An antibody Fv against an Asp23/Gls24 family protein

The surface this antibody covered was mostly helical, with hydrophobic and charged side chains bordered by strands and loops. It belonged to an Asp23/Gls24 family envelope stress response protein from Mycoplasmatota, possibly a single domain of it.

Target: MNVITVSSGLNQTYSVSEDVLIQLIQQCASEVGNIKLDGTPKIVFNKDFSNASFIIDVKVKRNKNLGEVIDQFTSEFQSRFESLIDIKPQNIRVCFTDNY

Starting Fv: VH: QVQLQQSDAELVKPGASVKISCKASGYIMIILTKHWVKQKPEQGLEWIGYINVFKNRMKYNEKFKGKATLTADKSSSTAYMQLNSLTSEDSAVYFCKMKFSKYWGQGTTLTVSS VL: DIVMTQSQKFMSTSLGNRVSVTCKASQNAGGKGAWFQQKPGQSPKTLIYSGKYIYSGVPDRFTGSGSGTDFTLTINNVQSEDLAEYFCQQYRSDPVTFGGGTKLEIK

Modelled complex:
Amino acid sequence: MNVITVSSGLNQTYSVSEDVLIQLIQQCASEVGNIKLDGTPKIVFNKDFSNASFIIDVKVKRNKNLGEVIDQFTSEFQSRFESLIDIKPQNIRVCFTDNY
Amino acid sequence: QVQLQQSDAELVKPGASVKISCKASGYIMIILTKHWVKQKPEQGLEWIGYINVFKNRMKYNEKFKGKATLTADKSSSTAYMQLNSLTSEDSAVYFCKMKFSKYWGQGTTLTVSS
Amino acid sequence: DIVMTQSQKFMSTSLGNRVSVTCKASQNAGGKGAWFQQKPGQSPKTLIYSGKYIYSGVPDRFTGSGSGTDFTLTINNVQSEDLAEYFCQQYRSDPVTFGGGTKLEIK
């Protein structure tokens, strides 16, 4: 079962699905700009449903600073993930694959 | 496209209460934090507070405690702000905004008439 | 509270010029500055967050700089559609606070 389970107040829990996490990543790339996802992000869920690790292949717009764009995207994704899950992602790997 | 749709303008009497709604499109945006902001033409923008419905978390600017109450309805994907004991100082445009979006709601104009 | 001050209430410029809108924080806001554009009769739109980042769809002629107590929005090659009021914000410390706004007129 590909989910992260989150505690929500007293004796309440909710689960965040892979589809929700993929949509979060897609929206992040769309709003950051100068970056596009290259294929579908790969998500490795912890067996105890506590967290996940992320492998995200990206293209970066030609003539933009690669490090700055990737840092902006990674920081924004981590902030959005923390807002949803209350903890930092287990691991984020953003892989530059090409310009566009 | 993510959009925030607020309820229509209100004209109310002093001392009354009003409840302004903010409905977000898109599943992700529904579960993220919604902020509320007051704008008066001469006084600029003031932050009222935020609500995160899935975390049962609210935070208020101290200035608005007792004036504003933030709630949400998960089934309708709508956040609400209730303003109590209205006076002419509460006449303003009120905006909702998602934490991680460039877009603001269209605003709800509140007029408190004597 | 961190007070955000935009000392310039009005600015007037011509098409194609470069203009800078400044904002001072009463206390260190770190990199947690933002800039909003509000066109007449419209709701605000976020231009800059974290002091320097733009959202997709914001023209590259808008740039943000500064941190700590001094934040600057720069508009290069001003266009007629840039007629608006510009507000700064800090979100390092609650309550979130805004500058008083700077109205940009284009001759």

All structures and binding changes here came from computation, and none was measured at the bench. Numbering runs sequentially along each chain, without an antibody scheme. Each mutant was compared with the parent sequence, the best design up to that point.

We begin with leucine in place of heavy-chain Phe54, which grazed target Ser8 and Tyr14, and tryptophan in place of light-chain Tyr53, which lay against target Gln72. The pair was predicted to strengthen binding and became the parent sequence. Leu54 settled against Tyr14, perhaps fitting better than the ring, while Trp53 kept the Gln72 contact. Either could have contributed.

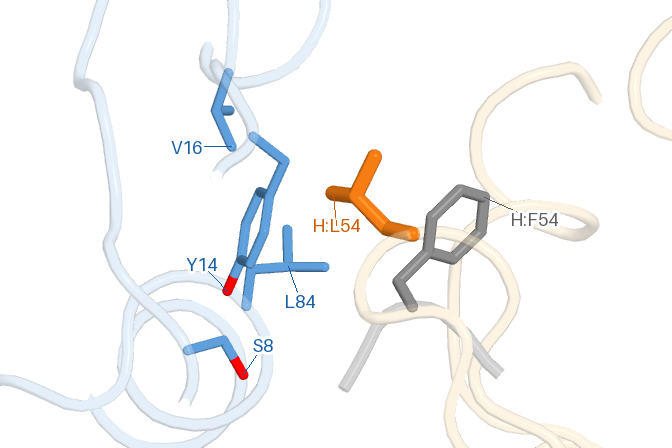
Leucine in place of heavy-chain Phe54 near Tyr14, with the old side chain gray, the new one orange and target residues blue. In every panel, a dashed line is a polar contact in that particular model; the text follows the consensus of the predictions, so the two can differ.

Next came histidine in place of heavy-chain Phe100, which rested on target Ser79, Arg80 and Ser83, and aspartate in place of light-chain Trp53, on Gln72. Predicted binding weakened sharply. His100 held only a hydrogen bond to Ser79. Asp53 still touched Gln72, but its charge may have suited this acidic neighborhood poorly.

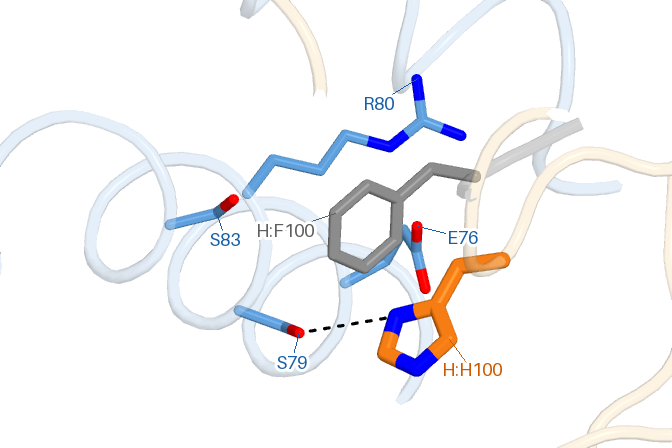
Histidine in place of heavy-chain Phe100, with target Ser79, Arg80 and Ser83.

Heavy-chain Lys55 touched target Tyr14 and Leu84, hydrogen-bonded to the Ser83 backbone and formed a salt bridge with Asp86. Light-chain Tyr55 leaned on target Glu31. Asparagine in place of the lysine, with glutamate in place of the tyrosine, was predicted to be strongly deleterious. No reliable complex emerged; losing a charge pair and putting acid beside acid were both plausible causes.

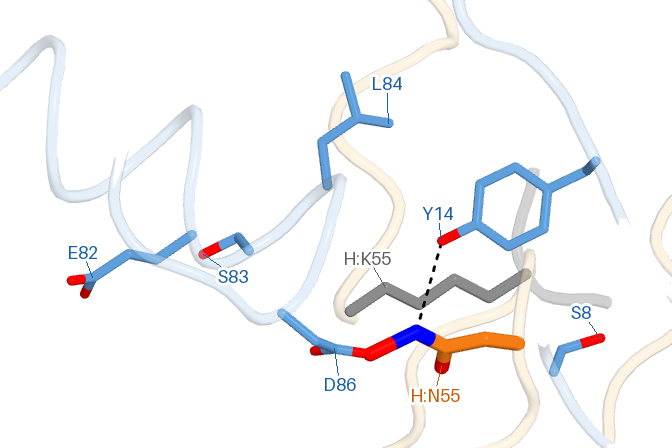
Asparagine in place of heavy-chain Lys55, with target Ser83, Leu84 and Asp86.

Another mutant had phenylalanine in place of heavy-chain Leu32, which contacted target Leu24, and valine in place of heavy-chain Leu54, on Tyr14. It was predicted to be neutral and was set aside. Both contacts survived and Phe32 also reached Arg80, suggesting some latitude in hydrophobic shape.

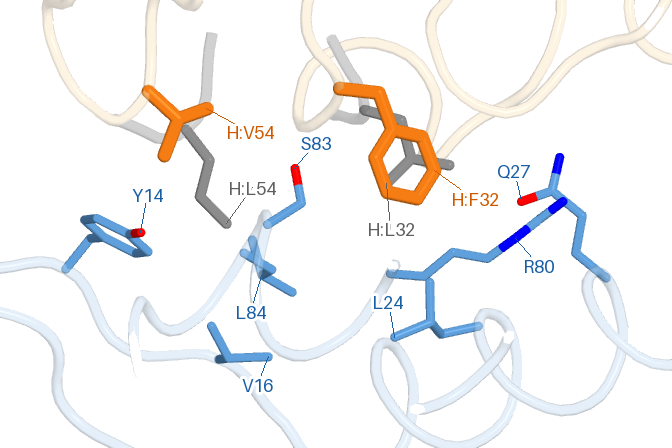
Phenylalanine in place of heavy-chain Leu32 and valine in place of heavy-chain Leu54, with target Tyr14, Leu24 and Arg80.

Histidine in place of heavy-chain Phe100, on Ser79, Arg80 and Ser83, then returned alongside lysine in place of heavy-chain Arg57, which had no stable contact. The prediction was for stronger binding, and both mutations were kept. Lys57 made no lasting contact either. His100 lay on Ser79 and Arg80 and hydrogen-bonded to target Glu76 and Ser83, so a polar ring seemed suitable, casting suspicion on Asp53 in the earlier pairing.

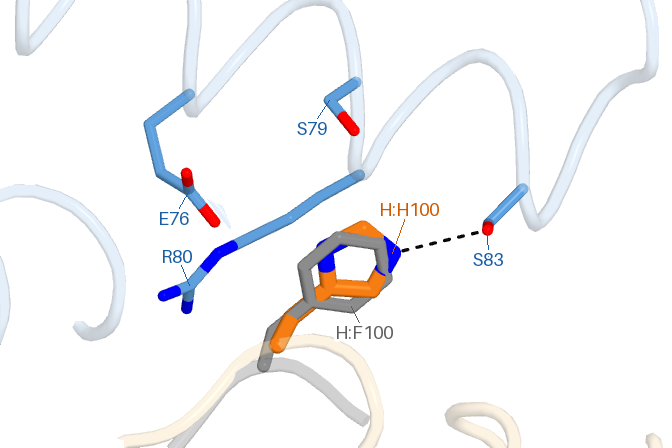
Histidine in place of heavy-chain Phe100, with target Glu76, Ser79, Arg80 and Ser83.

On the light chain, histidine in place of Trp53 and glycine in place of Tyr55 altered the residues covering target Gln72 and Glu31. This was predicted to weaken binding greatly. The complex could not be placed with confidence, possibly because so much aromatic surface was gone.

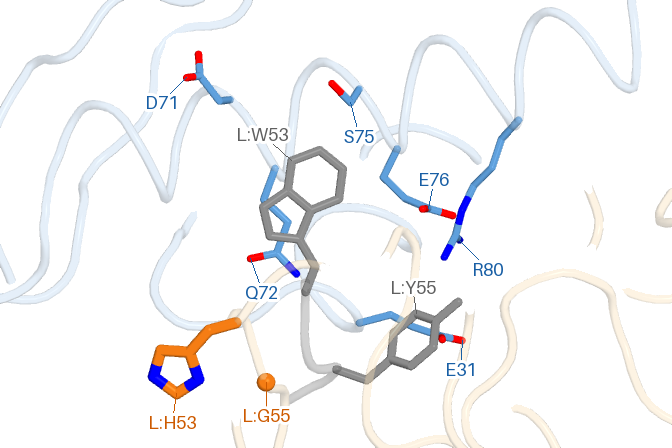
Histidine in place of light-chain Trp53 and glycine in place of light-chain Tyr55, laid onto the earlier pose near target Glu31 and Gln72.

Tryptophan in place of heavy-chain Thr33, which brushed Ser83, came with serine in place of light-chain Ile54, whose backbone bonded to Gln72. Predicted binding hardly changed, and the parent sequence stayed. Ser54 kept that bond, which needs no particular side chain. Trp33 lay against Ser83 and bonded to its backbone, so the added contacts did not explain the result.

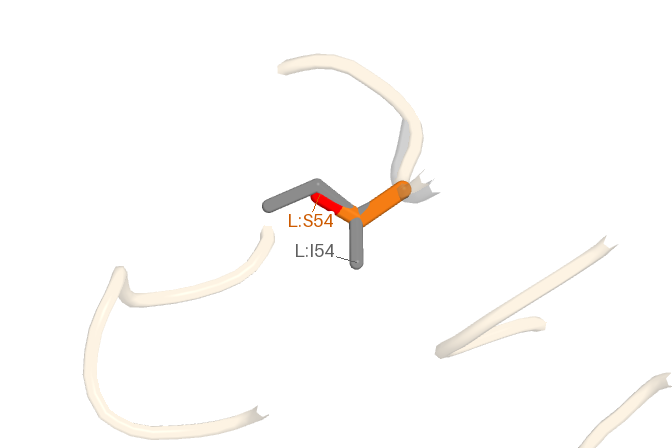
Serine in place of light-chain Ile54, with no target residue near enough to draw.

Heavy-chain Tyr27 touched target Val20, and heavy-chain Ile28 touched target Val20, Gln23 and Leu24. With asparagine in place of Tyr27 and phenylalanine in place of Ile28, binding was predicted to weaken. Asn27 found no stable partner, and Phe28 shifted to Gln23, Leu24 and target Gln27. Uncovering Val20 was a likely cost.

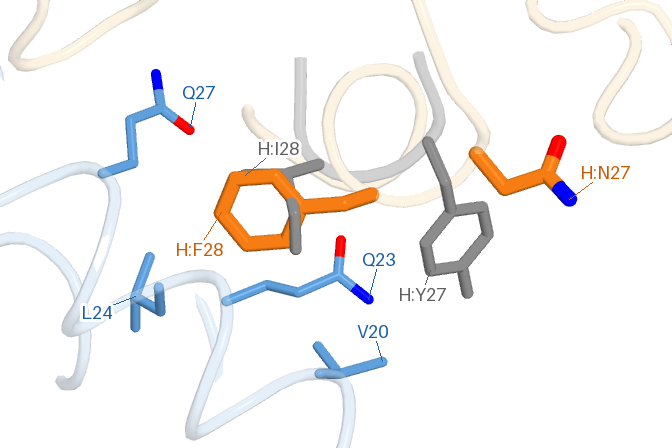
Asparagine in place of heavy-chain Tyr27 and phenylalanine in place of heavy-chain Ile28, with target Val20, Gln23, Leu24 and Gln27.

Glutamate in place of heavy-chain Leu32, on Leu24 and Leu84, was paired with lysine in place of light-chain Ser56, which bonded to the backbone of target Ser30 and Glu31. The combination was predicted to be deleterious. Glu32 lost both leucines, probably because a charge suits them poorly. Lys56 touched Glu31 and target Gly33 but gave up the Ser30 bond.

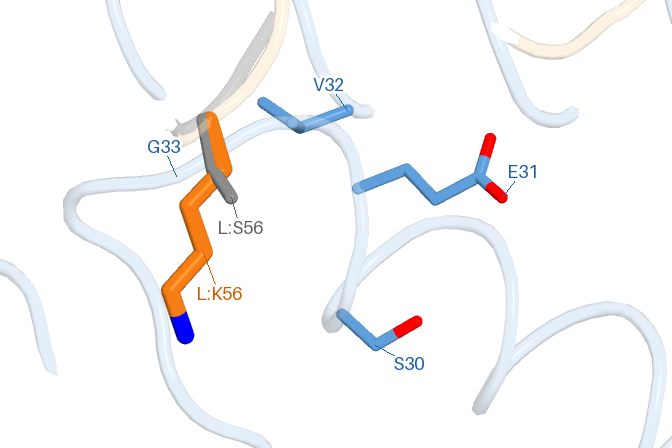
Lysine in place of light-chain Ser56, with target Ser30, Glu31 and Gly33.

Then came lysine in place of heavy-chain Leu54, on Tyr14, and phenylalanine in place of heavy-chain Lys55, the partner of Ser83 and Asp86. A large loss of binding was predicted. Lys54 left Tyr14, while Phe55 met Tyr14, Leu84 and target Val16 without any polar bond. Moving the charge along apparently mismatched both sites.

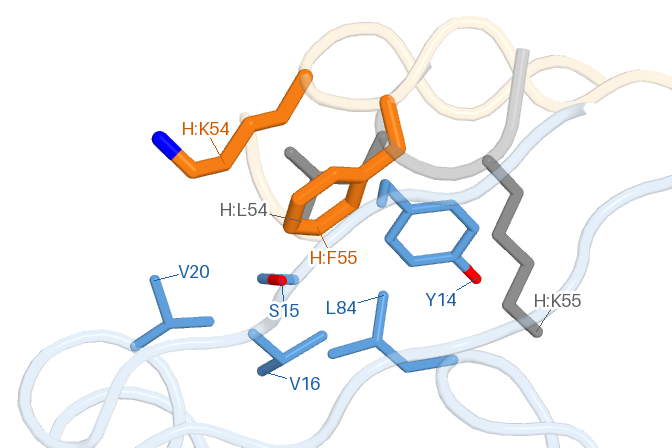
Lysine in place of heavy-chain Leu54 and phenylalanine in place of heavy-chain Lys55, with the old binder laid onto the new pose near target Tyr14, Val16 and Leu84.

Heavy-chain Ser101 hydrogen-bonded to Glu31, which light-chain Tyr55 also touched. Aspartate in place of Ser101, with threonine in place of Tyr55, was predicted to be highly deleterious. Asp101 paired with Arg80 but sat close to Glu31, and Thr55 scarcely reached the target. Repulsion and lost packing may both have counted.

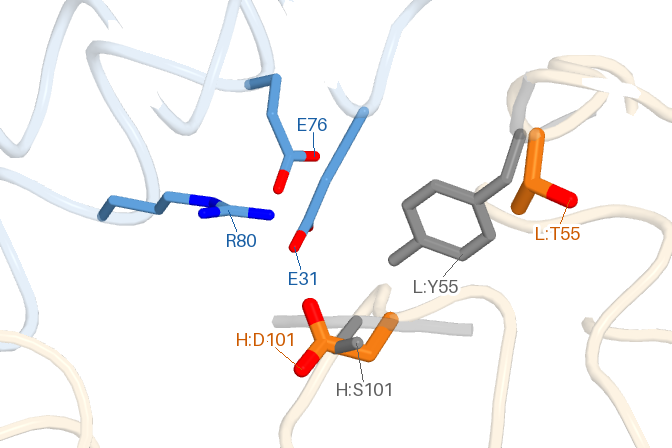
Aspartate in place of heavy-chain Ser101 and threonine in place of light-chain Tyr55, with target Glu31 and Arg80.

Histidine in place of heavy-chain Ser101, bonded to Glu31, accompanied arginine in place of light-chain Tyr49, a framework residue bonded to Gln72 and Glu76. Binding was predicted to fall steeply. His101 had no stable contact, and Arg49 formed a salt bridge with Glu76 but lost Gln72. One charge pair seemingly could not make up for those changes.

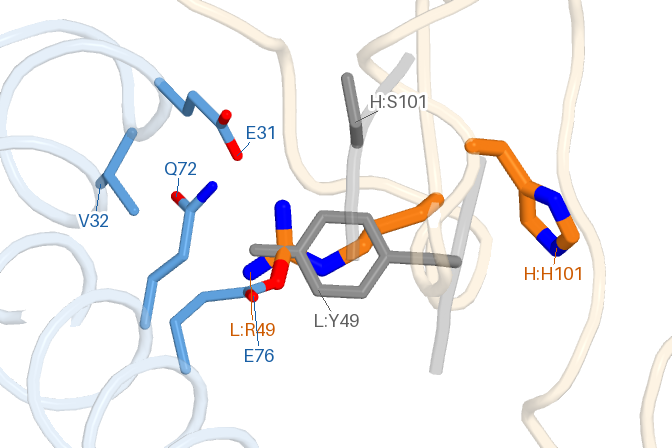
Histidine in place of heavy-chain Ser101 and arginine in place of light-chain Tyr49, with target Glu31, Gln72 and Glu76.

Arginine in place of heavy-chain Lys55, at Tyr14, Ser83, Leu84 and Asp86, was combined with glutamine in place of light-chain Tyr55, on Glu31. Much weaker binding was predicted. Arg55 retained only Asp86, Gln55 just skimmed Glu31, and light-chain Tyr49 lost Glu76. Removing the ring may have loosened its neighbors.

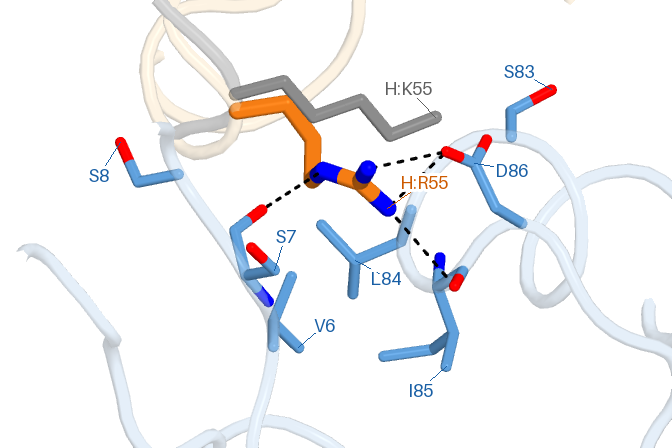
Arginine in place of heavy-chain Lys55, with target Ser83, Leu84 and Asp86.

Leucine in place of heavy-chain Asn52, which grazed Ser83, came with glycine in place of heavy-chain Ser101, bonded to Glu31. This mutant was predicted to be beneficial and became the parent sequence. Both new residues touched the target only lightly, while light-chain Trp53 gained target Glu68. The contacts explained little, though glycine may have let the loop settle.

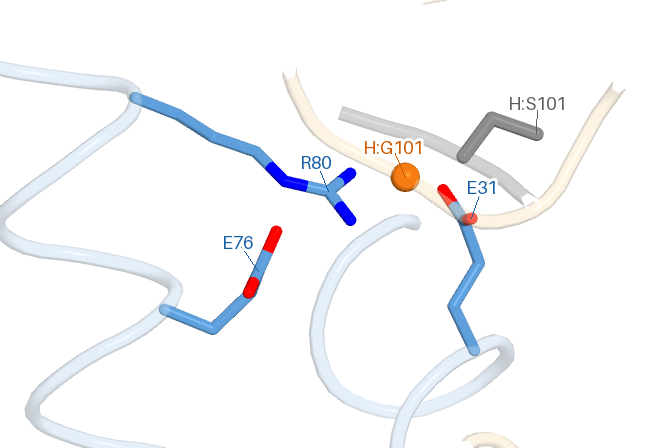
Glycine in place of heavy-chain Ser101, with target Glu31, Glu76 and Arg80.

Arginine in place of heavy-chain Lys55, with its same four partners, was also tried with alanine in place of light-chain Gly51, which had no stable contact. The pair was predicted to be neutral and was not kept. Ala51 stayed uninvolved, while Arg55 held Asp86 and touched target Val6. That tolerance pointed to light-chain Gln55 as the likelier cause of the earlier loss.

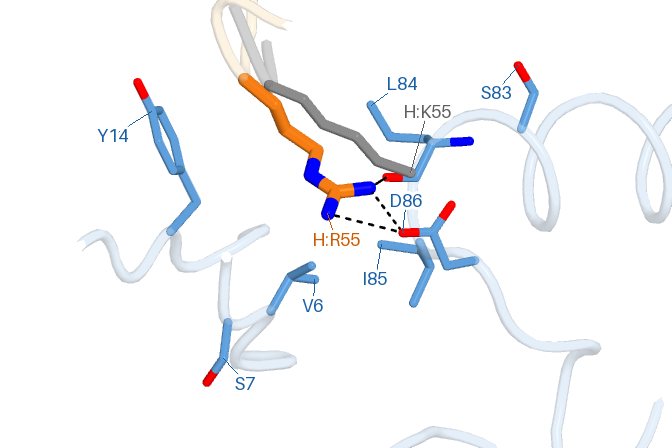
Arginine in place of heavy-chain Lys55, with target Val6 and Asp86.

The best design therefore carried heavy-chain Leu52, Leu54, Lys57, His100 and Gly101, plus light-chain Trp53. It had a confidently modelled interface and was predicted to bind far more strongly than the starting Fv.

Final Fv: VH: QVQLQQSDAELVKPGASVKISCKASGYIMIILTKHWVKQKPEQGLEWIGYILVLKNKMKYNEKFKGKATLTADKSSSTAYMQLNSLTSEDSAVYFCKMKHGKYWGQGTTLTVSS VL: DIVMTQSQKFMSTSLGNRVSVTCKASQNAGGKGAWFQQKPGQSPKTLIYSGKWIYSGVPDRFTGSGSGTDFTLTINNVQSEDLAEYFCQQYRSDPVTFGGGTKLEIK

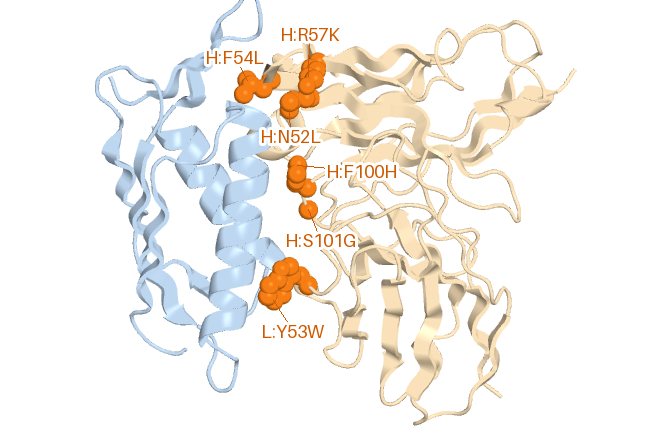
The final complex, target pale blue and binder pale orange, with side chains that differ from the start as orange spheres.

So what did this target want? The predictions favored hydrophobic side chains at heavy-chain 27, 28, 32 and 54, covering target Val20, Leu24, Leu84 and Tyr14, and a positive charge at heavy-chain 55 for Asp86. They favored histidine at heavy-chain 100 against Ser79 and Arg80, followed by a very small residue. On the light chain, they favored aromatics at 49, 53 and 55, facing Glu76, Gln72 and Glu31, with Ser56 bonding to the target backbone.

Since mutations always came in pairs, these preferences remained inferences. The predictions argued against charges on the hydrophobic patches, acids near the target's glutamates and, most consistently, replacing light-chain Tyr55.